# Fitting an antibody to the helices of a Dermacentor F-box protein

The surface this antibody covers is mostly helical, with exposed nonpolar side chains, several glycines that leave the backbone accessible, and glutamates along one edge. It belongs to an F-box only protein 41-like from Dermacentor, and the sequence may be just one domain of that protein.

Target: MLGKCWPELQVLCIGGRNLTLASLCCILRSCVNLSSFEIDRGRDIDEGSAAVLAEAGLQRIQQLYLTHTVISPGAVMILHGGCPRLKNISVVLHRRDFDSSSAFSNFVAGFRALQQTAPFDTFVRLGFTDEQEYLAEEKK

Starting Fv: VH: QVQLQQSGPELVRPGVSVKISCKGSGYNFQQTYIHWVKQSHAESLEWIGVIYVIFRYANYNQKFKDKATMTVDISSSTAYLELARLTSEDSAIYYCARRDRDGRYLDYWGQGTLVTVSS VL: DIVMTQTPKFLLVSAGDKVTITCKASQSYTKYLTWYQQKPGQSPKLLIYYISNRYTGVPDRFTGSGYGTDFTFTISTVQAEDLAVYFCQQSNPLHITFGGGTKVEIK

This is the structural model for those sequences.
Amino acid sequence: MLGKCWPELQVLCIGGRNLTLASLCCILRSCVNLSSFEIDRGRDIDEGSAAVLAEAGLQRIQQLYLTHTVISPGAVMILHGGCPRLKNISVVLHRRDFDSSSAFSNFVAGFRALQQTAPFDTFVRLGFTDEQEYLAEEKK
Amino acid sequence: QVQLQQSGPELVRPGVSVKISCKGSGYNFQQTYIHWVKQSHAESLEWIGVIYVIFRYANYNQKFKDKATMTVDISSSTAYLELARLTSEDSAIYYCARRDRDGRYLDYWGQGTLVTVSS
Amino acid sequence: DIVMTQTPKFLLVSAGDKVTITCKASQSYTKYLTWYQQKPGQSPKLLIYYISNRYTGVPDRFTGSGYGTDFTFTISTVQAEDLAVYFCQQSNPLHITFGGGTKVEIK
């Protein structure tokens, strides 16, 4: 499905299994006033995808929501370092993408510390899932 | 007065490991990132990687994934670079450098740590 | 990965001369291009970020410019204390790449 991009658009939710990285980049480059962006049922976001999205326009975005769209821990780091205007982020990660229980604990502790030390209007929400837990959460 | 103070020179034999420290002061250590850079010759700078301090998460240049391990101890405001199975090709000056979250440049550098690998 | 080709490798100039150093990126343009100065026995020092912005305390004689894949660093009136190796650096979210460096010596 090809949507038209409006330069004045500030809020967009888009998704689907056919949503490509190229389409996302085209939207971000065209919608320069976009401040809130949600990806629903998108493809997994890895470090390379996150880097391309940051340069395409996510660096201007204030709010990013990933719904039924999984992001790797390394990709979250790319967005944290490449998108300085982000005030609100909601992401879902696979727990199996962490090499150890301590790596997982450190990552969670980092986000808790970020909320305590960030500007007071910054909000961070993390979701974690194994494949089974994620499917169970959707039925609720 | 942001400062990055690195540990002193290392003279080591081939096959051992070395761990270099980089202590940050004069700023909030966990609100920045620490990059590591290798200088083999006066005109050769190579990026090793970055550690996202607050998350204790490291991203590596692929060339260094099997050589380097970056860690941090937030309570002591210290970053570490460990180099494994040293050879003469690892002889270099190693720098830590700070990056602010909002910047895409390295604004403060440590003084460098000379590692010499000799037999 | 982006390769940064920096020329020339070496300049021998007199005080008061204009120095011009170029950096060429192997891929399309970047706006996150940085210039560093490394004086003998010292660590690199930030001079110019984002192609043309002087860092705090950097004298006006140091300027940067560029477009696309071609970037230029200029010292308008070189002084004795400018003896150093100069490096360009590109930054993208995945990688940092340095140019090969330019050694500037003053007669």
């Amino acid at each position: 499905m090809l949507g038209k991009c409006w330069p004045e658009l500030q809020v967009l939710c888009i998704g689907g299994r056919n949503l490509t990285l190229a389409s996302l980049c085209c939207i971000l480059r065209s919608c320069v006033n976009l401040s809130s962006f949600e990806i629903d049922r998108g493809r997994d976001i890895d470090e390379g995808s996150a880097a391309v999205l940051a340069e395409a326009g996510l660096q201007r975005i204030q709010q990013l929501y990933l719904t039924h769209t999984v992001i790797s821990p390394g990709a979250v780091m790319i967005l944290h370092g490449g998108c300085p205007r982000l005030k609100n982020i909601s992401v879902v990660l696979h727990r199996r993408d962490f090499d150890s229980s301590s790596a997982f604990s450190n990552f969670v502790a980092g986000f808790r510390a970020l909320q305590q030390t960030a500007p007071f209007d910054t909000f961070v929400r993390l979701g974690f899932t194994d494949e089974q837990e994620y499917l169970a959460e959707e039925k609720k | 007065q942001v400062q990055l103070q690195q540990s002193g020179p290392e003279l080591v034999r081939p096959g051992v490991s070395v761990k270099i420290s980089c202590k940050g002061s004069g700023y909030n250590f966990q609100q920045t990132y620490i990059h590591w850079v290798k200088q083999s010759h006066a005109e050769s700078l190579e990026w090793i990687g970055v550690i996202y301090v607050i998350f204790r998460y490291a991203n590596y240049n692929q060339k260094f994934k099997d050589k380097a391990t970056m860690t941090v101890d937030i309570s002591s405001s210290t970053a570490y670079l460990e180099l494994a199975r040293l050879t003469s090709e690892d002889s270099a000056i190693y720098y830590c450098a700070r990056r602010d979250r909002d910047g895409r440049y390295l604004d403060y550098w440590g003084q460098g740590t000379l590692v010499t690998v000799s037999s | 990965d982006i390769v940064m080709t920096q020329t020339p490798k070496f300049l021998l100039v007199s005080a008061g001369d204009k120095v011009t150093i170029t950096c060429k990126a192997s891929q399309s343009y970047t706006k996150y291009l940085t210039w560093y100065q490394q004086k003998p026995g010292q660590s690199p020092k930030l001079l110019i970020y984002y192609i043309s912005n002087r860092y705090t305390g950097v004298p006006d004689r140091f300027t940067g410019s560029g477009y696309g894949t071609d970037f230029t660093f200029t010292i308008s009136t070189v002084q004795a204390e400018d003896l150093a190796v100069y490096f360009c650096q590109q930054s993208n979210p995945l990688h940092i790449t340095f140019g090969g460096g330019t050694k500037v010596e003053i007669k």

Binder residues carry HC for the heavy chain or LC for the light chain, and residues without a prefix are the target's. Numbering is sequential along each chain and follows no antibody scheme. All structures and outcomes here come from computation, with nothing measured in the lab.

The heavy chain sits on the helix running from P73 to G82 and reaches across to N106 through L114. The light chain covers the edge from E47 to Q59. Each candidate is built on the running best and compared with it, beginning with the starting design.

## CDR-H2 and its neighbors

The first candidate, HC Y52->F/HC F55->W, ranks far worse. In the starting design HC Y52 rests on M77, while HC F55 nestles among M77, H80, G110 and F111. Losing a hydroxyl or crowding that site with a larger ring could be responsible, but the candidate has no reliable binding pose, so its contacts are unknown.

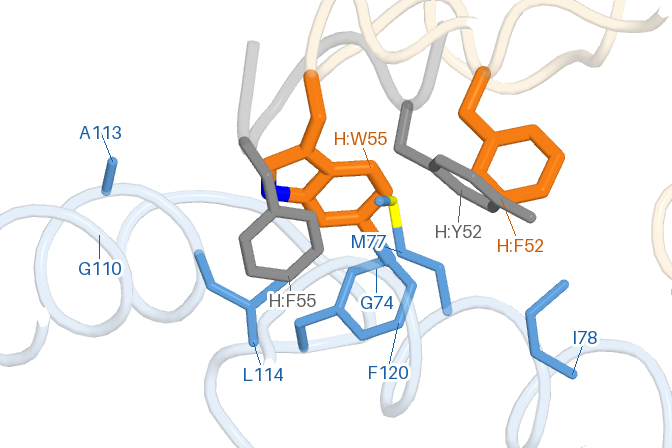
HC Y52->F/HC F55->W near M77, G110 and L114, with old side chains in gray, new ones in orange and target residues in blue. Each close-up shows one of several predicted models, with close polar atoms joined by dashes; the description keeps to bonds found in a majority of the models.

HC F55->Y/HC R101->Y is expected to be a much weaker binder. HC R101 lies against H80 and hydrogen-bonds to its backbone, which a stiff ring may not reproduce. Tyrosine at HC 55 would bring a hydroxyl into largely nonpolar surroundings. With the placement uncertain, neither edit can be singled out.

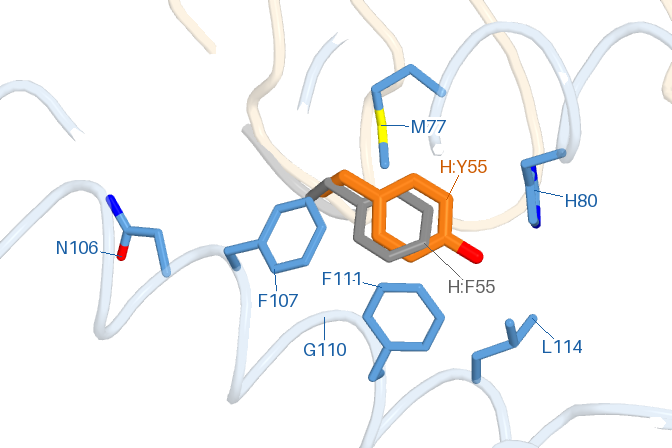
HC F55->Y laid onto the running best's pose, among M77, H80, F107 and F111.

With HC Y33->R/HC I54->T/HC D102->T, the ranking is far worse. HC Y33 normally packs against H80 and G81, hydrogen-bonding to both backbones and to the histidine side chain. HC I54 covers G110, A113 and L114, while HC D102 only grazes P84. No dependable pose emerges, plausibly because two well-seated side chains become more polar at once.

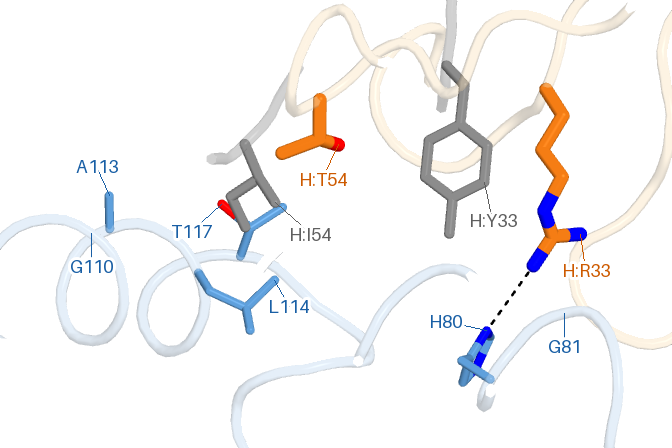
HC Y33->R and HC I54->T, with H80, G81, A113 and L114.

## The central helix and its flanks

HC Y33->N/LC L94->I is predicted to destabilize the complex severely. Asparagine can form hydrogen bonds, but is probably too short to make those of the tyrosine. Isoleucine moves the branch of LC L94, which packs against E47 and A51, closer to the backbone. These remain inferences, since the binder's position is unresolved.

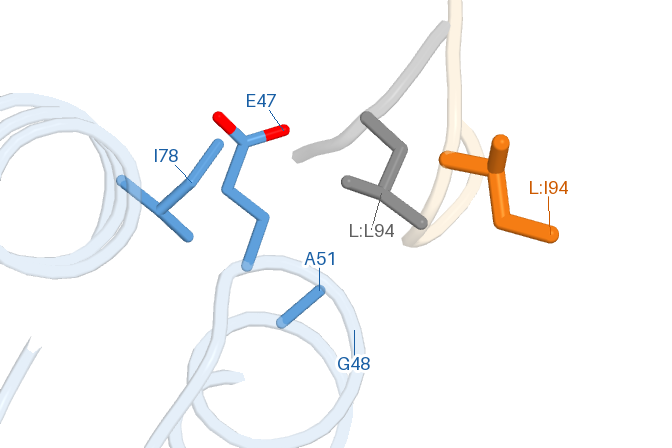
LC L94->I laid onto the running best's pose, beside E47, A51 and I78.

Next comes HC Y52->N/HC Y57->F/HC N59->Y, which ranks far worse and yields no trustworthy pose. HC Y57 lies over P73, G74 and M77 and hydrogen-bonds to the G74 backbone. The edits remove its hydroxyl, take the HC Y52 ring off M77, and add bulk where HC N59 just brushes E47, G74 and I78.

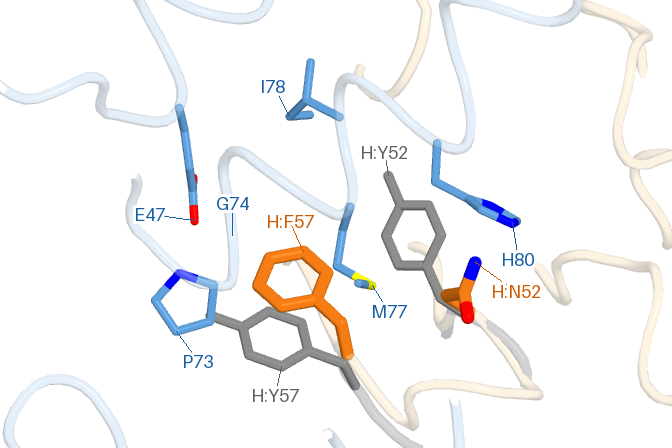
HC Y52->N and HC Y57->F laid onto the running best's pose, around P73, G74 and M77.

A much weaker binder is expected from HC I54->E/HC F55->K. The original pair covers a mostly nonpolar patch that includes M77, F111 and L114. Burying charges there would mean stripping away their water with little in return, which may be why the candidate finds no convincing fit.

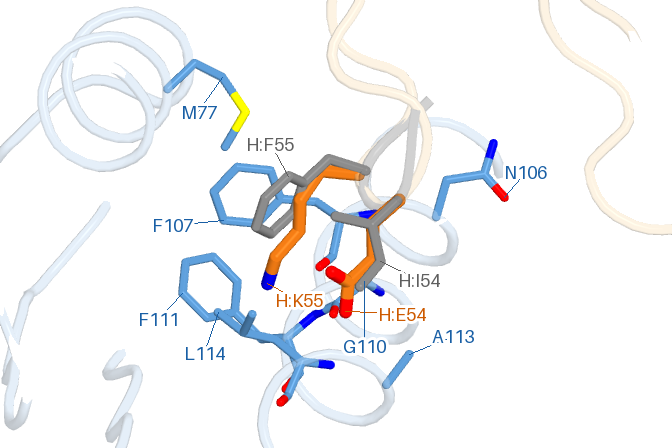
HC I54->E/HC F55->K laid onto the running best's pose, facing M77, G110, F111 and L114.

## Around H80 and the acidic edge

HC R101->Y/HC R104->V/LC L94->I ranks far worse. HC R104 forms a salt bridge with E55, and both touches G82 and hydrogen-bonds to its backbone. A valine side chain can make neither polar interaction. The other two edits have each appeared in a low-ranking candidate already, however, and there is no firm pose to separate their effects.

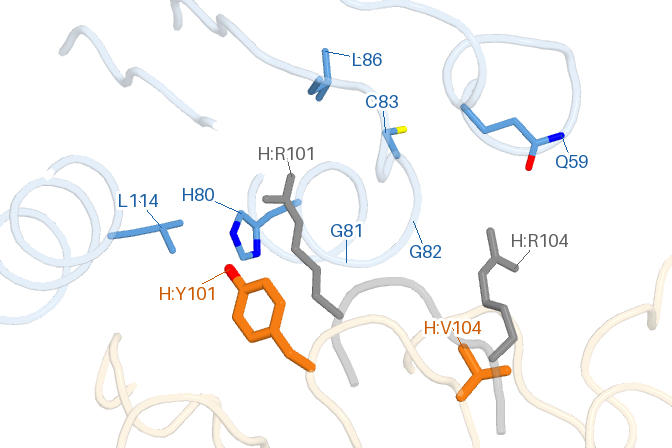
HC R101->Y and HC R104->V, with Q59, H80, G81 and G82.

For HC Y33->G/LC P93->S/LC L94->V, the prediction is a strongly destabilized complex. Glycine deletes the ring that meets H80 and G81. The light-chain edits shrink the nonpolar surface at LC P93, which rests on A51 and E55, and at LC L94 beside it. Lost packing on both chains could explain the lack of a settled pose.

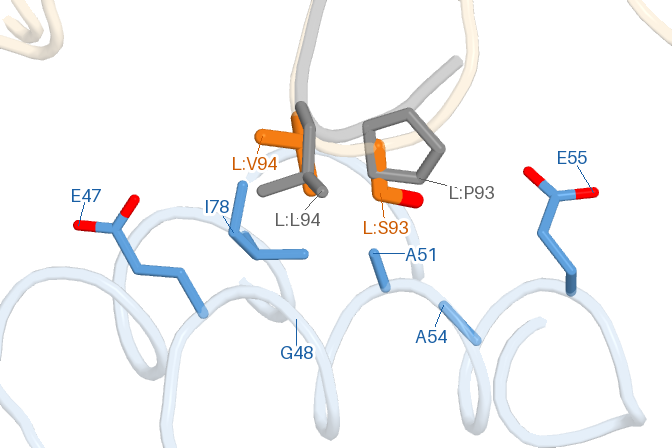
LC P93->S/LC L94->V next to E47, A51, E55 and I78.

The pair HC Q30->K/HC R101->Y also ranks far worse, without a reliable pose. HC Q30 makes only glancing contact with T117, so suspicion falls on the tyrosine that replaces the arginine beside H80. Its ring may fit poorly there, though an effect of the lysine cannot be excluded.

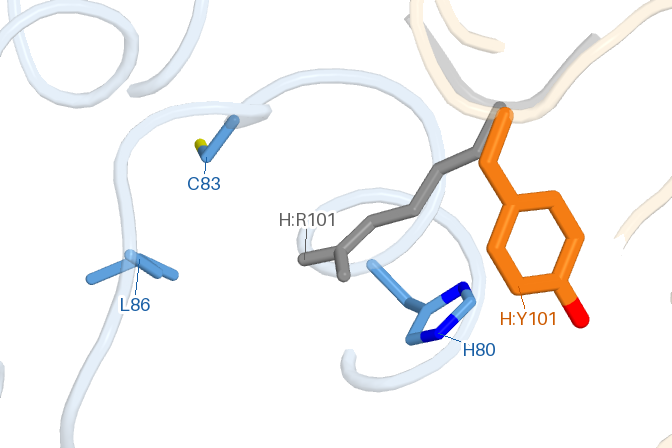
HC R101->Y laid onto the running best's pose, near H80, C83 and L86.

## Both sides of M77

HC F55->Y/HC Y57->F is expected to bind much more weakly. In effect, a hydroxyl leaves the ring that hydrogen-bonds to G74 and appears on the ring next to F111. The placement is again doubtful, but the result suggests that these two aromatic sites are not interchangeable.

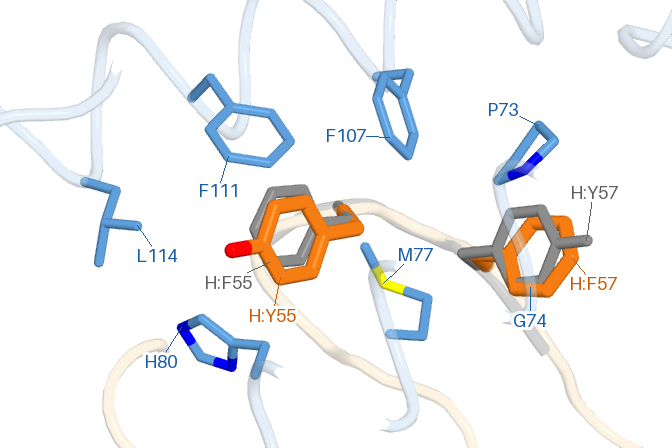
HC F55->Y/HC Y57->F laid onto the running best's pose, with G74, M77, H80 and F111.

HC R56->Q/LC P93->L is predicted to stabilize the complex. Glutamine keeps the arginine's packing against N106. Where proline touched A51 and E55, leucine holds on to A51 and reaches I78 and G82. Elsewhere, LC L94 picks up G48 and HC R99 stops packing on G81. The leucine's reach into a nonpolar spot is a plausible source of the gain, though neither edit is tested alone. Both are carried into the new running best.

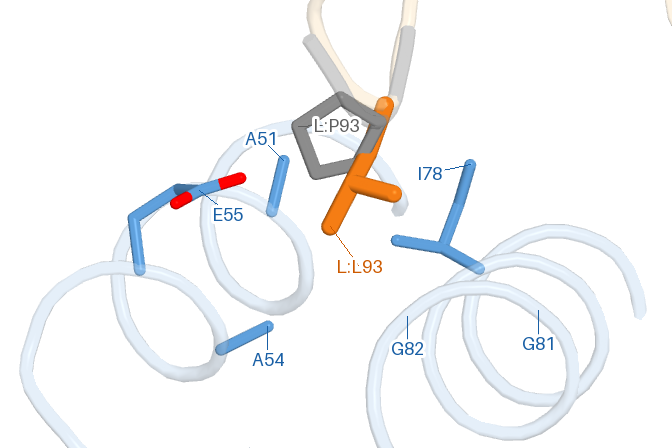
LC P93->L among A51, E55, I78 and G82.

Built on that design, HC Y33->T/HC N59->Q/LC Y32->K ranks far worse, and its pose is uncertain. HC N59 and LC Y32 are only marginal contacts in the running best, the latter with E55 and Q59. HC Y33 still hydrogen-bonds to H80 and packs against H80 and G81, making its replacement the likeliest cost. Any attraction between lysine and E55 does not appear to compensate.

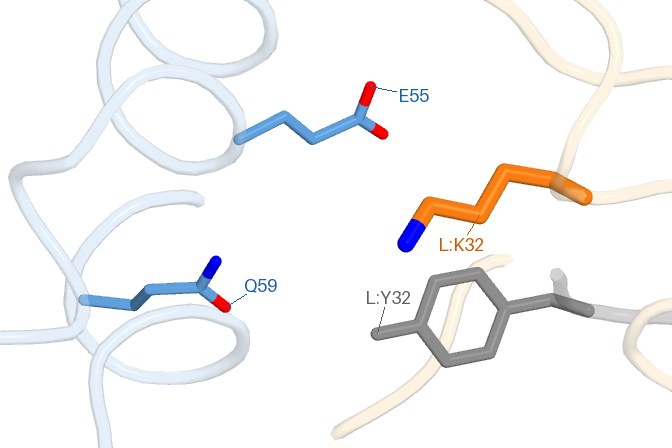
LC Y32->K beside E55 and Q59.

HC Y52->E/HC F55->M/HC R101->Q is predicted to destabilize the complex greatly. Glutamate puts a charge where a ring meets M77, and glutamine shortens the side chain beside H80. Methionine is nonpolar but lacks the flat face of HC F55, which now also touches L114. No credible pose shows which change matters most.

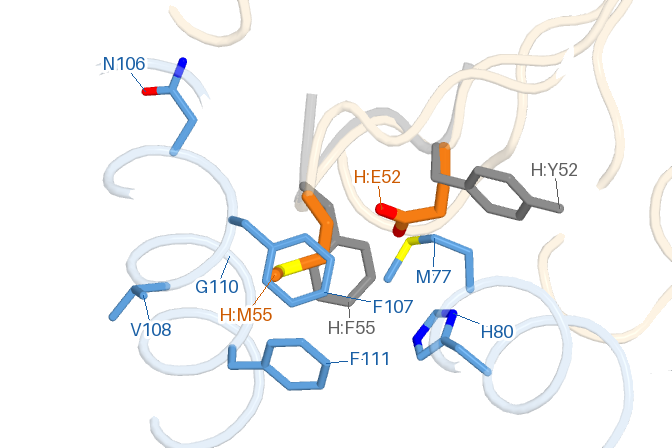
HC Y52->E and HC F55->M laid onto the running best's pose, around M77, H80, F107 and F111.

## The L114 patch and the surrounding loops

A stronger binder is expected from HC I54->L/HC R101->N/LC H95->K. Leucine keeps G110 and L114 but lets go of A113. Asparagine gives up the arginine's hold on H80, showing that this contact is dispensable here, and LC 95 makes no lasting contact before or after.

Nearby, HC N59 gains a hydrogen bond to the G74 backbone and HC Y57 reaches F98, while HC D102 loses P84 and LC L94 loses A51. The edited residues' own contacts do not explain the gain. All three edits join the running best.

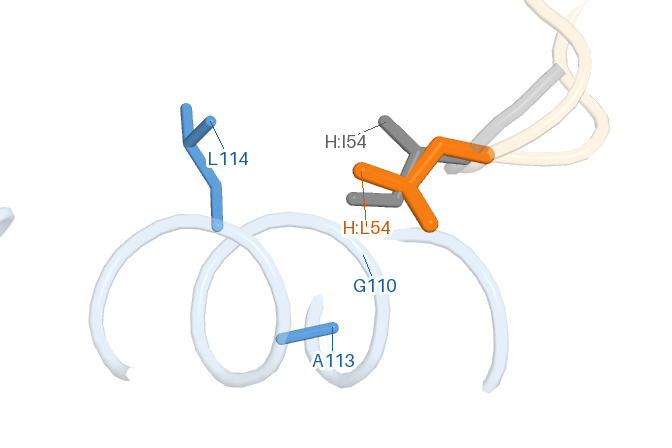
HC I54->L against G110, A113 and L114.

HC V53->P/HC G103->H ranks better, and both edits are kept. Neither position touches the target consistently, with the old residue or the new. HC Y33 gains packing on M77 and hydrogen bonds to the M77 and G81 backbones. HC Y57 loses F98 and its bond to G74, and HC R104 loses the E55 salt bridge. Adding proline and removing glycine both restrict a backbone, so the benefit may come from loop shape.

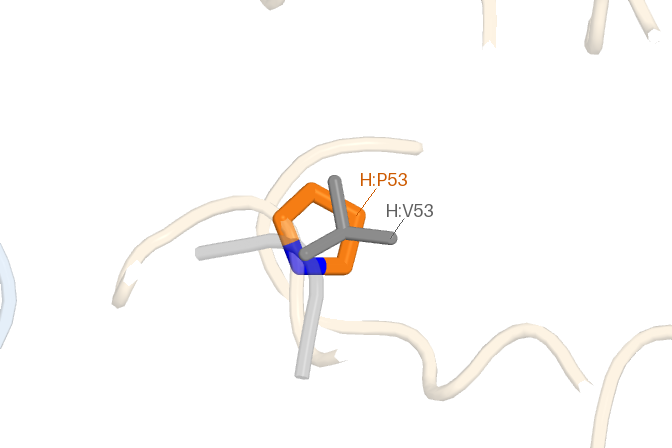
HC V53->P, with no target residue close enough to be drawn.

## What this target wants from a binder

The best design overall carries HC V53->P/HC I54->L/HC R56->Q/HC R101->N/HC G103->H/LC P93->L/LC H95->K. It ranks far better than the start, and its interface is predicted with confidence.

Final design: VH: QVQLQQSGPELVRPGVSVKISCKGSGYNFQQTYIHWVKQSHAESLEWIGVIYPLFQYANYNQKFKDKATMTVDISSSTAYLELARLTSEDSAIYYCARRDNDHRYLDYWGQGTLVTVSS VL: DIVMTQTPKFLLVSAGDKVTITCKASQSYTKYLTWYQQKPGQSPKLLIYYISNRYTGVPDRFTGSGYGTDFTFTISTVQAEDLAVYFCQQSNLLKITFGGGTKVEIK

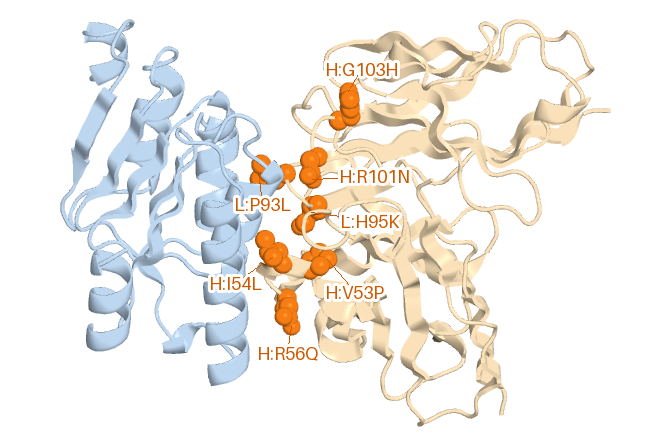
The whole final complex, with the target in pale blue, the binder in pale orange and side chains that differ from the start as orange spheres.

The predictions favor aromatic rings around M77 and H80. HC Y33 combines packing with hydrogen bonds to H80 and the helix backbone, and HC F55 fills the site between those residues and F107, G110, F111 and L114. HC Y52 and HC Y57 complete the cluster. Every candidate that alters one of these rings ranks far worse, although always alongside other edits.

On the flanks, the favored side chain is leucine: HC L54 over G110, A113 and L114, LC L93 against A51, A54, I78 and G82, and LC L94 against M77, I78 and G81. Polar groups suit the exposed backbone, where HC N59, HC R99 and HC R104 hydrogen-bond to G74, G81 and G82 respectively. At the rim, HC Q31 bonds to T117 and LC N92 to E55. The top-ranked design does without an arginine at HC 101 or the HC R104 salt bridge.

The predictions argue against charges on the nonpolar patch, smaller side chains at HC 33 or the CDR-L3 contacts, tyrosine at HC 101, and even close substitutes for HC F55.